This site on acyl-CoA thioesterase poses a mixed chemical problem. Greasy side chains on its strands and helices lie among charged ones, so a binder must cover the former without crowding like charges or burying unpaired ones.

The target's sequence is MNWDYADPFVIDLRVLAEDIDGLGHANNAVYVSWLERCAWRHSQRLGLDLAEYRRLDRAMAVLRHEIDYLAAAYEGDELQLATWIVESDQRLRMNRRFQLVRPADGATLLRAQTTFVCIELSSGKPKRMPAEFIDGYGQALLAGA

The starting minibinder, 63 residues long, is SDKEDLLALIAAALSIAAKFSKDEDDWEFVMAFISFLARQSSKDKEEVSKFKSKMEKYIKKNQ

A model of the two together, with the target as the first chain:
């Protein structure tokens, strides 16, 4: 698979009938849910799961999605969604990029970037990443970033 | 600013979800919902206002 960057975290997806809108292709809300799922499962693999978020009283909150829809996905398509952590100031902000591909024809269907800000869960205010976030997410930070 | 208001709203929603999510699946669902709102809200002030109102009601109900 021609991924934009090395060492992606990848999830497999299948486009279901309930993912399809009245125009016969996957709706925009479904794509956003896939981006979040991929990001969260990557976070879990890095050891930063819900229990750890609660223990640390910290979360990486999504501030913004930037999504380029390049081709439609249709019911029954088998897709792969990759994510990379491409930027982190190791204090407050972190960016992910995403690429959605259909392996059957090698098409890239979507590219995206998401901006996260670290927050304190108890107050809902921005707060510096704890060492565990710096280390955990930092181990996946793309080289040369 | 509009970005500071959006972040405060998102953070409040996550704070509530952290208290009430039963497991990783519930949390993943809330994160997906918040991600969708983050995308919508940058360009639609009415949607931001609706989300804020819903969250304020939810916070009061669960106090």
């Amino acid at each position: 698979m021609n991924w934009d960057y090395a060492d992606p975290f990848v999830i497999d997806l299948r486009v279901l009938a309930e993912d399809i809108d009245g125009l016969g292709h996957a709706n925009n809300a479904v794509y956003v849910s896939w981006l979040e799922r991929c990001a969260w499962r990557h976070s879990q693999r890095l050891g930063l799961d819900l229990a750890e978020y609660r223990r640390l009283d910290r979360a990486m909150a999504v501030l913004r999605h930037e999504i380029d829809y390049l081709a439609a996905a249709y019911e029954g398509d088998e897709l792969q969604l990759a994510t990379w952590i491409v930027e982190s100031d190791q204090r407050l902000r972190m960016n992910r990029r995403f690429q959605l591909v259909r392996p059957a024809d090698g098409a890239t269907l979507l590219r995206a970037q998401t901006t996260f800000v670290c927050i304190e869960l108890s107050s809902g205010k921005p707060k510096r990443m704890p060492a565990e976030f710096i280390d955990g997410y930092g181990q996946a930070l793309l080289a040369g970033a | 600013s509009d970005k500071e208001d959006l972040l405060a709203l998102i953070a409040a929603a996550l704070s509530i979800a952290a208290k009430f999510s039963k497991d990783e699946d519930d949390w993943e669902f809330v994160m997906a919902f918040i991600s969708f709102l983050a995308r919508q809200s940058s360009k639609d002030k009415e949607e931001v206002s609706k989300f804020k109102s819903k969250m304020e009601k939810y916070i009061k109900k669960n106090q």

All structures and outcomes here come from a prediction model, and real binding may differ.

## Added hydrophobic bulk

What happens when the binder takes Ala11 to Ile, Ser35 to Phe and Arg39 to Phe? The modelled interface deteriorates. Ala11 originally sits against the target's Ile119 and Gly124, Ser35 meets its Glu36, and Arg39 hydrogen-bonds to its Tyr69. Crowding is possible, but the mutant cannot be placed reliably, so its contacts are unknown.

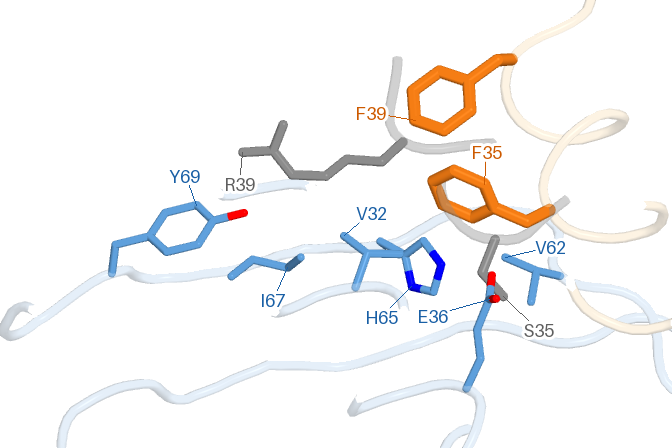
Ser35 to Phe and Arg39 to Phe near the target's Glu36, His65 and Tyr69, with old side chains gray, new ones orange and target residues blue. Each close-up shows one of several predicted models, with close polar atoms joined by dashes; the text goes by what most predictions agree on, which may be fewer bonds.

## Neutral polar groups

How does helix 2 fare with Glu24 to Asn, Ser35 to Thr and Phe36 to Gln? The mutant underperforms in silico, with no dependable pose. The binder's Phe36 covers the target's Ala29 and Val32, a greasy patch that glutamine may suit poorly, though any of the three mutations could be responsible.

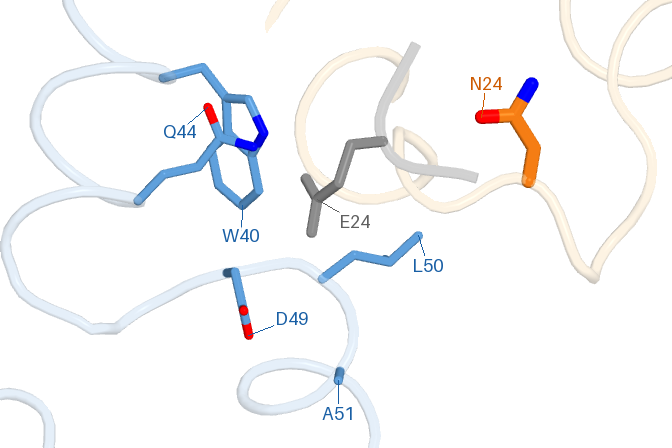
Glu24 to Asn, overlaid on the earlier pose, beside the target's Trp40, Gln44 and Asp49.

## Along helix 1

What follows from Leu6 to Pro, Ile10 to Leu and Lys19 to His? Binding becomes less likely, by the model, and the pose is uncertain. The original residues only graze the target, so the fold may be at issue: proline lacks the backbone hydrogen that a helix needs.

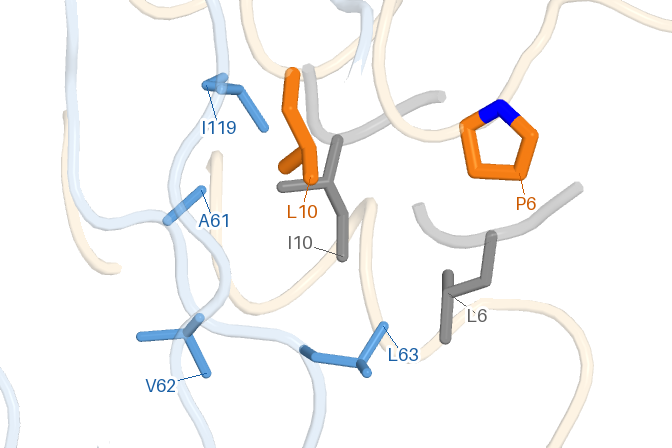
Leu6 to Pro and Ile10 to Leu near the target's Val62 and Leu63.

## Three alanines

Is there room for Ala17 to Leu, Ala32 to Leu and Ala38 to Val? The modelled interaction gets weaker, with no settled placement. Of these binder alanines, only Ala32 packs steadily, against the target's Ser33 and Glu36, where a larger side chain may not fit.

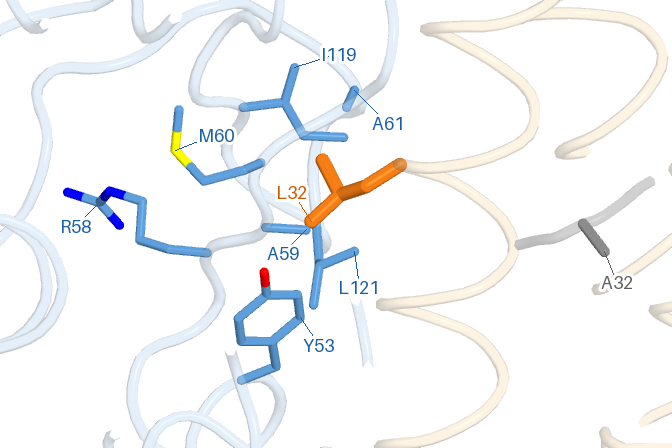
Ala32 to Leu, overlaid on the earlier pose, with the target's Tyr53, Ala59 and Ala61.

## The middle of helix 2

What do Glu28 to Phe, Met31 to Pro and Phe36 to Leu do? They are expected to reduce affinity. The binder's Glu28 forms salt bridges with the target's Arg37 and Arg41, which phenylalanine cannot, and proline may kink the helix. The mutant's own contacts are unresolved.

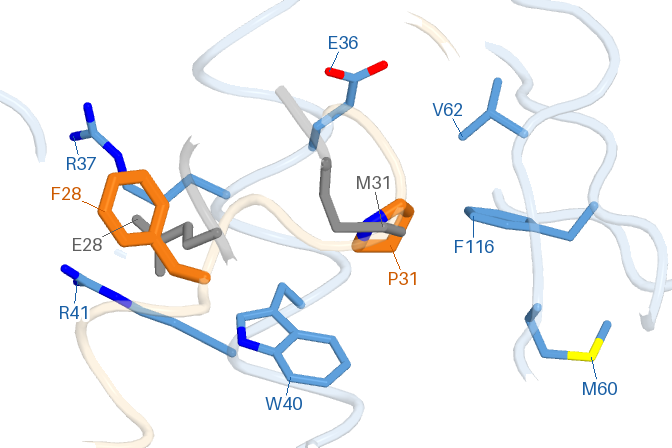
Glu28 to Phe and Met31 to Pro with the target's Glu36, Arg37 and Arg41.

## Two rings and a branch

How about Ile10 to Phe, Lys19 to Pro and Ser35 to Thr? The modelled interface deteriorates, leaving no trustworthy pose. Proline could disturb the end of helix 1, while threonine adds a branch beside the target's Glu36.

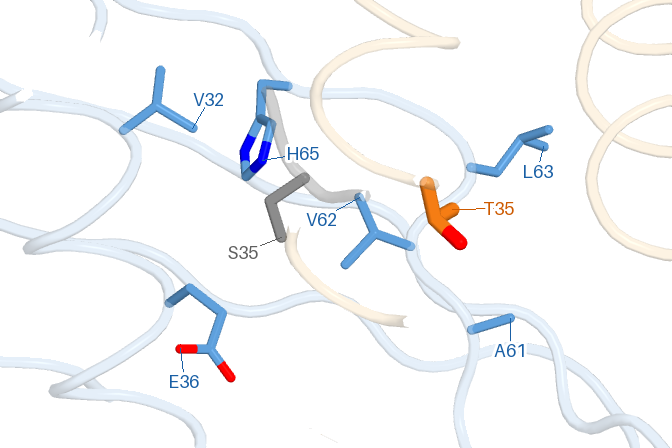
Ser35 to Thr, overlaid on the earlier pose, near the target's Glu36 and Val62.

## Reshaped side chains

What comes of Ala11 to His, Met31 to Ile and Phe36 to Leu? This mutant underperforms in silico and docks uncertainly. Histidine may be too big beside the target's Ile119, and isoleucine lacks the flexible reach with which the binder's Met31 meets the target's Glu36.

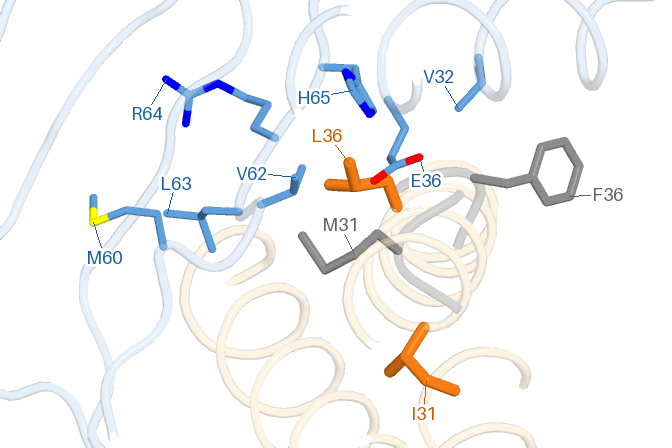
Met31 to Ile and Phe36 to Leu, overlaid on the earlier pose, near the target's Val32 and Glu36.

## Moving a charge

How does the binder respond to Leu14 to Arg, Phe20 to Leu and Glu24 to Gln? It is less likely to bind, by the model. Its Leu14 rests on the target's Ala61 and Ile119, where arginine's charge could be costly to bury. No reliable pose is available to check this.

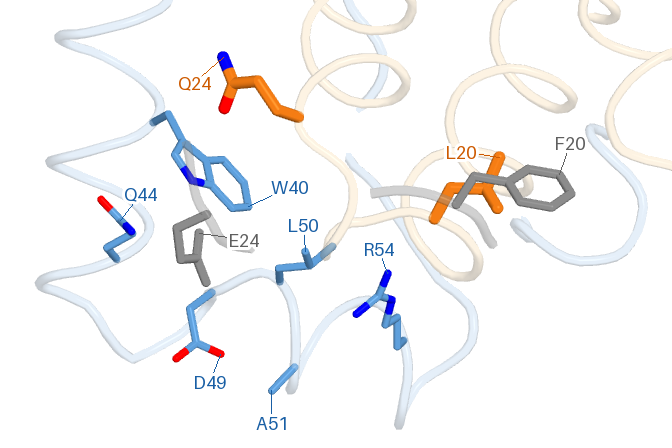
Phe20 to Leu and Glu24 to Gln, overlaid on the earlier pose, near the target's Gln44, Asp49 and Arg54.

## Rearranged acids

What is the effect of Lys19 to Glu, Glu24 to Asp and Glu28 to Gln? The modelled interaction weakens, and the placement is doubtful. The binder's position 24 keeps the negative charge that lay near the target's Asp49, while position 28 gives up the one that paired with two target arginines.

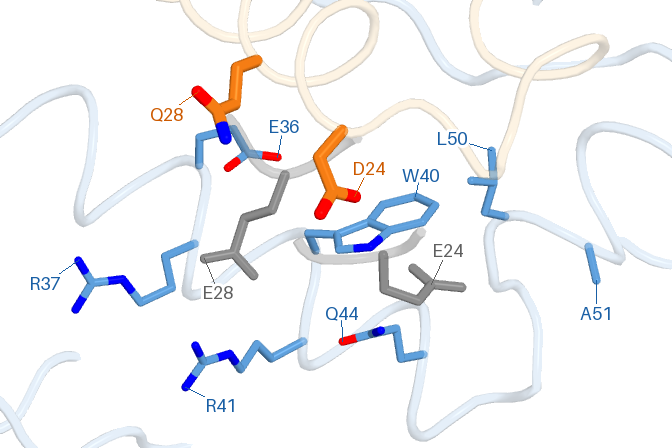
Glu24 to Asp and Glu28 to Gln near the target's Arg37, Trp40 and Arg41.

## Smaller side chains

What if the binder is trimmed by Ala11 to Gly, Leu14 to Thr and Glu24 to Ser? Affinity is expected to fall, and no clear pose emerges. Together the mutations may leave too little against the target's Ile119 and Trp40.

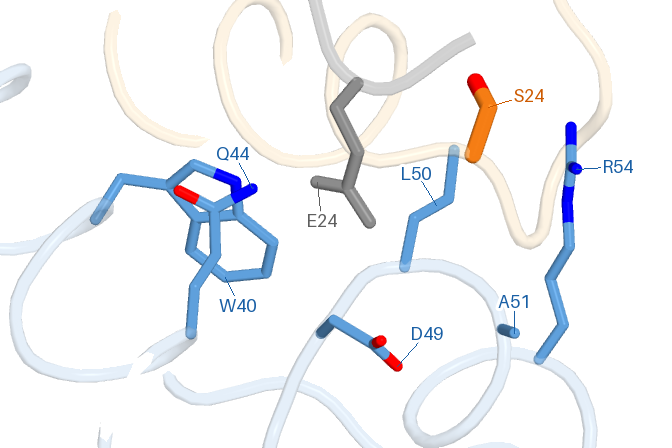
Glu24 to Ser, overlaid on the earlier pose, beside the target's Trp40, Gln44 and Leu50.

## Three hydroxyls

How do Leu7 to Tyr, Ile10 to Thr and Glu24 to Tyr fare? The mutant underperforms in silico, so the starting sequence remains the best design so far. Tyrosine may be too large where the binder's Glu24 hydrogen-bonds to the target's Trp40 and Gln44, though the pose is too uncertain to tell.

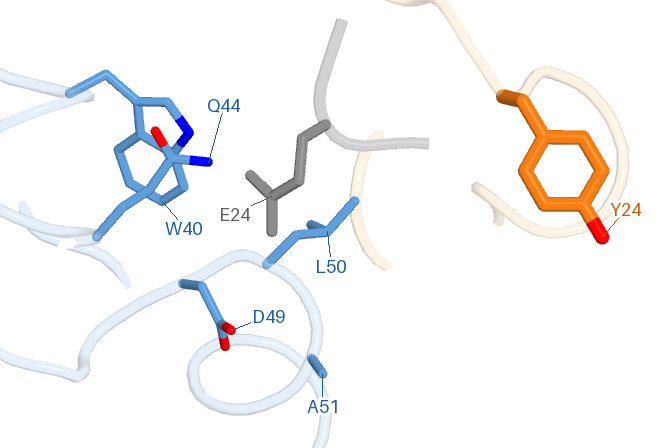
Glu24 to Tyr, overlaid on the earlier pose, near the target's Trp40 and Gln44.

## Both helices and the loop

What happens with Lys3 to Glu, Ser21 to Val and Arg39 to Tyr? The modelled interface improves greatly, and this mutant becomes the best design so far.

The binder's Lys3 faced a like charge in the target's Arg64, whereas Glu3 forms salt bridges with both Arg64 and Arg93 and touches Leu63. Tyr39 retains arginine's contacts with the target's His65 and Tyr69, and its ring also covers Val32 and Ile67. In the binder's loop, Val21 preserves a backbone hydrogen bond to the target's Arg54. Charge pairing and broader packing plausibly both help, but their shares cannot be separated.

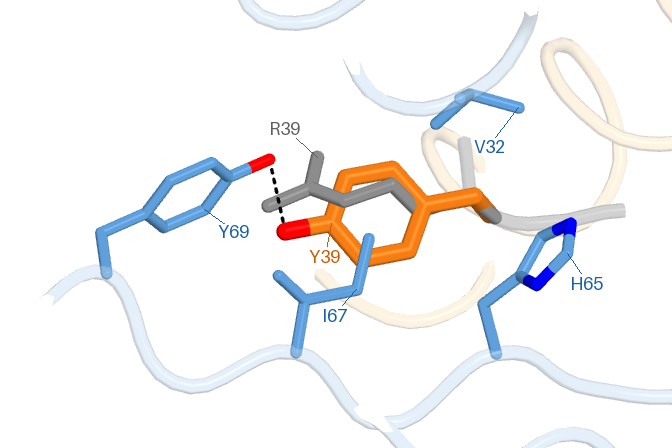
Arg39 to Tyr among the target's Val32, His65, Ile67 and Tyr69.

## A lysine, a threonine and an amide

What do Asp2 to Lys, Leu14 to Thr and Glu24 to Asn bring to this new design? The modelled interaction gets stronger, and all three are carried into the best design so far.

The binder's Asn24 loses a hydrogen bond to the target's Gln44 but still bonds to Trp40 and the Leu50 backbone, and it removes the like charge near Asp49. Thr14 keeps the target's Ala61 and releases Ile119, while the binder's Ile10 settles onto the target's Val62 and Leu63. Position 2 makes no lasting contact before or after. Asn24 and Thr14 each appeared in a losing mutant, so their value probably depends on the accompanying residues.

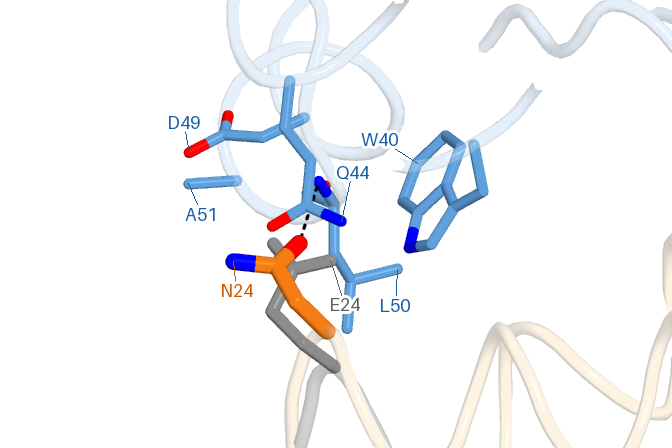
Glu24 to Asn beside the target's Trp40, Gln44, Asp49 and Leu50.

## Glycine, phenylalanine and glutamate

What results from Asp5 to Gly, Trp27 to Phe and Ala32 to Glu? The mutant underperforms by a wide margin in silico and has no credible pose. The binder's Trp27 spans the target's Trp40, Leu50, Tyr53 and Ala59, a pocket that phenylalanine may underfill. Glu32 would also put an acid beside the target's Glu36, and glycine may loosen helix 1.

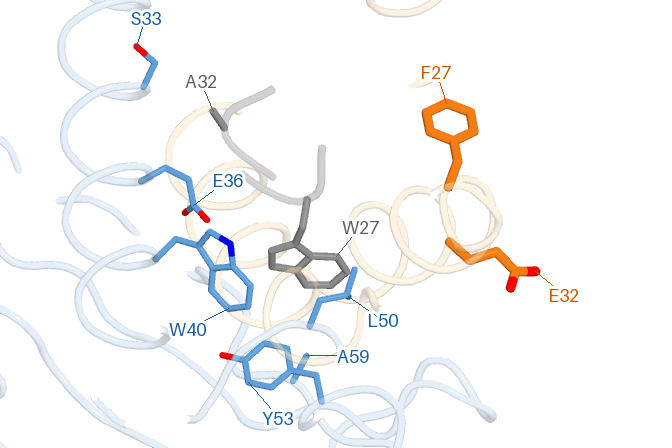
Trp27 to Phe and Ala32 to Glu, overlaid on the earlier pose, with the target's Glu36, Trp40 and Tyr53.

## Aromatic rings

How do Ile10 to Phe, Ala32 to Tyr and Tyr39 to Phe perform? They are expected to reduce affinity. The binder's Phe10 keeps the target's Leu63 but loses Val62, and Tyr32 keeps Ser33 but loses Glu36. Phe39 packs on the same residues as tyrosine, so the two enlarged positions are the likelier cause.

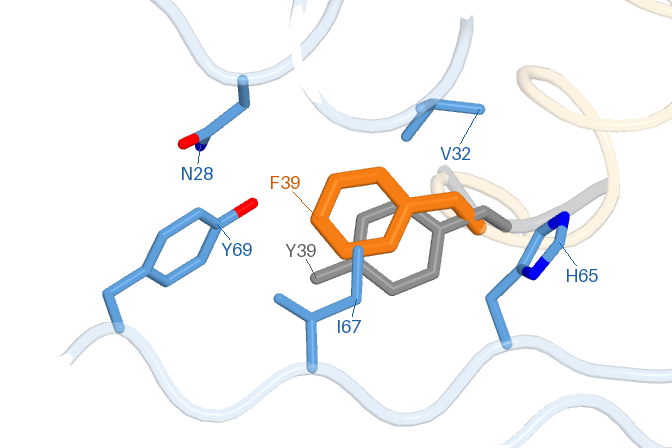
Tyr39 to Phe against the target's Val32, His65 and Ile67.

## Branched hydrocarbons

What about Leu6 to Ile, Ser15 to Ile and Phe36 to Leu? The modelled interface deteriorates. The binder's Ile15 packs on the target's Leu121 and Gly124 but cannot make serine's hydrogen bond to the Leu121 backbone. Ile6 only brushes the target's Leu63, and Leu36 retains phenylalanine's partners. The lost bond and looser packing of helix 1 may outweigh the added contacts.

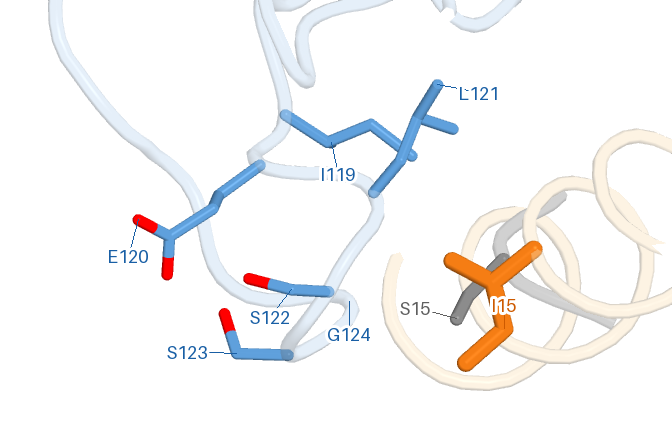
Ser15 to Ile beside the target's Leu121 and Gly124.

## Two hydroxyls and a glycine

What changes with Leu6 to Thr, Ala11 to Gly and Phe36 to Tyr? Predicted affinity stays about level, and the mutations are not kept. The binder's Thr6 still meets the target's Leu63, and Tyr36 still covers Ala29 and Val32. Gly11 nearly loses touch with the target, and Ile10 loses its packing. The contacts do not explain why this costs so little.

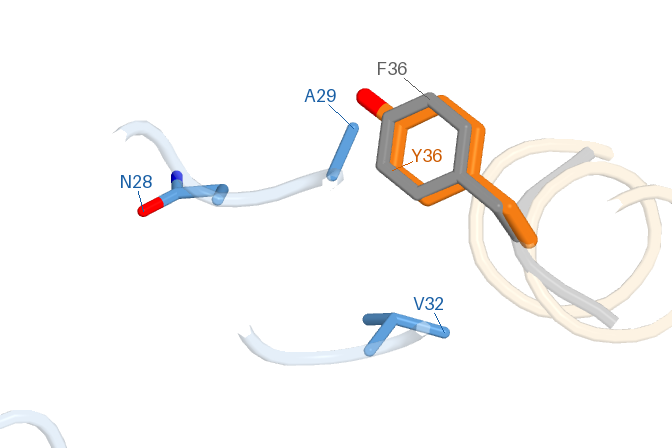
Phe36 to Tyr near the target's Ala29 and Val32.

## What the predictions favor

The best design overall combines Asp2 to Lys, Lys3 to Glu, Leu14 to Thr, Ser21 to Val, Glu24 to Asn and Arg39 to Tyr. It far outperforms the start in silico, with a confidently predicted interface.

Its sequence is SKEEDLLALIAAATSIAAKFVKDNDDWEFVMAFISFLAYQSSKDKEEVSKFKSKMEKYIKKNQ

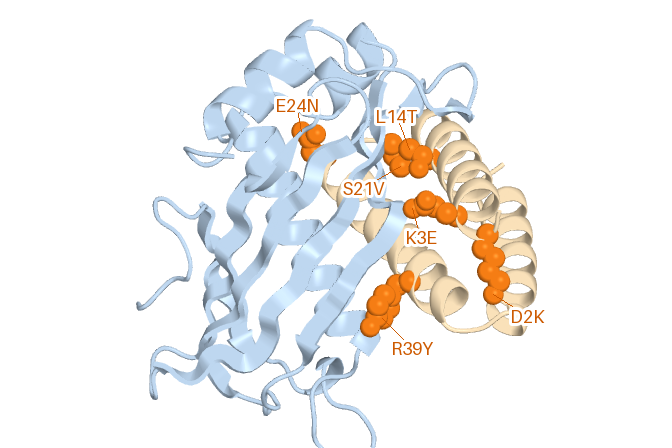
The final complex, with the target pale blue, the binder pale orange and side chains that differ from the start as orange spheres.

Since mutations always came in groups, each preference is an inference. The predictions favor acids at binder positions 3 and 28, facing the target's Arg64 and Arg93, and Arg37 and Arg41, respectively, with neutral asparagine at 24 near its Asp49. They favor aromatic cover from the binder's Trp27 in the pocket by the target's Trp40, from Phe or Tyr at 36 over its Ala29 and Val32, and from Tyr39 over its His65 and Ile67.

On helix 1, aliphatic side chains at 7 and 10 suit the target's strands, and the binder's Ser15 supplies a hydrogen bond to the backbone of the target's Leu121. Binder positions 11 and 32 appear best kept small. The things to avoid are proline within the helices, like charges facing each other, and added bulk where a small residue already fits.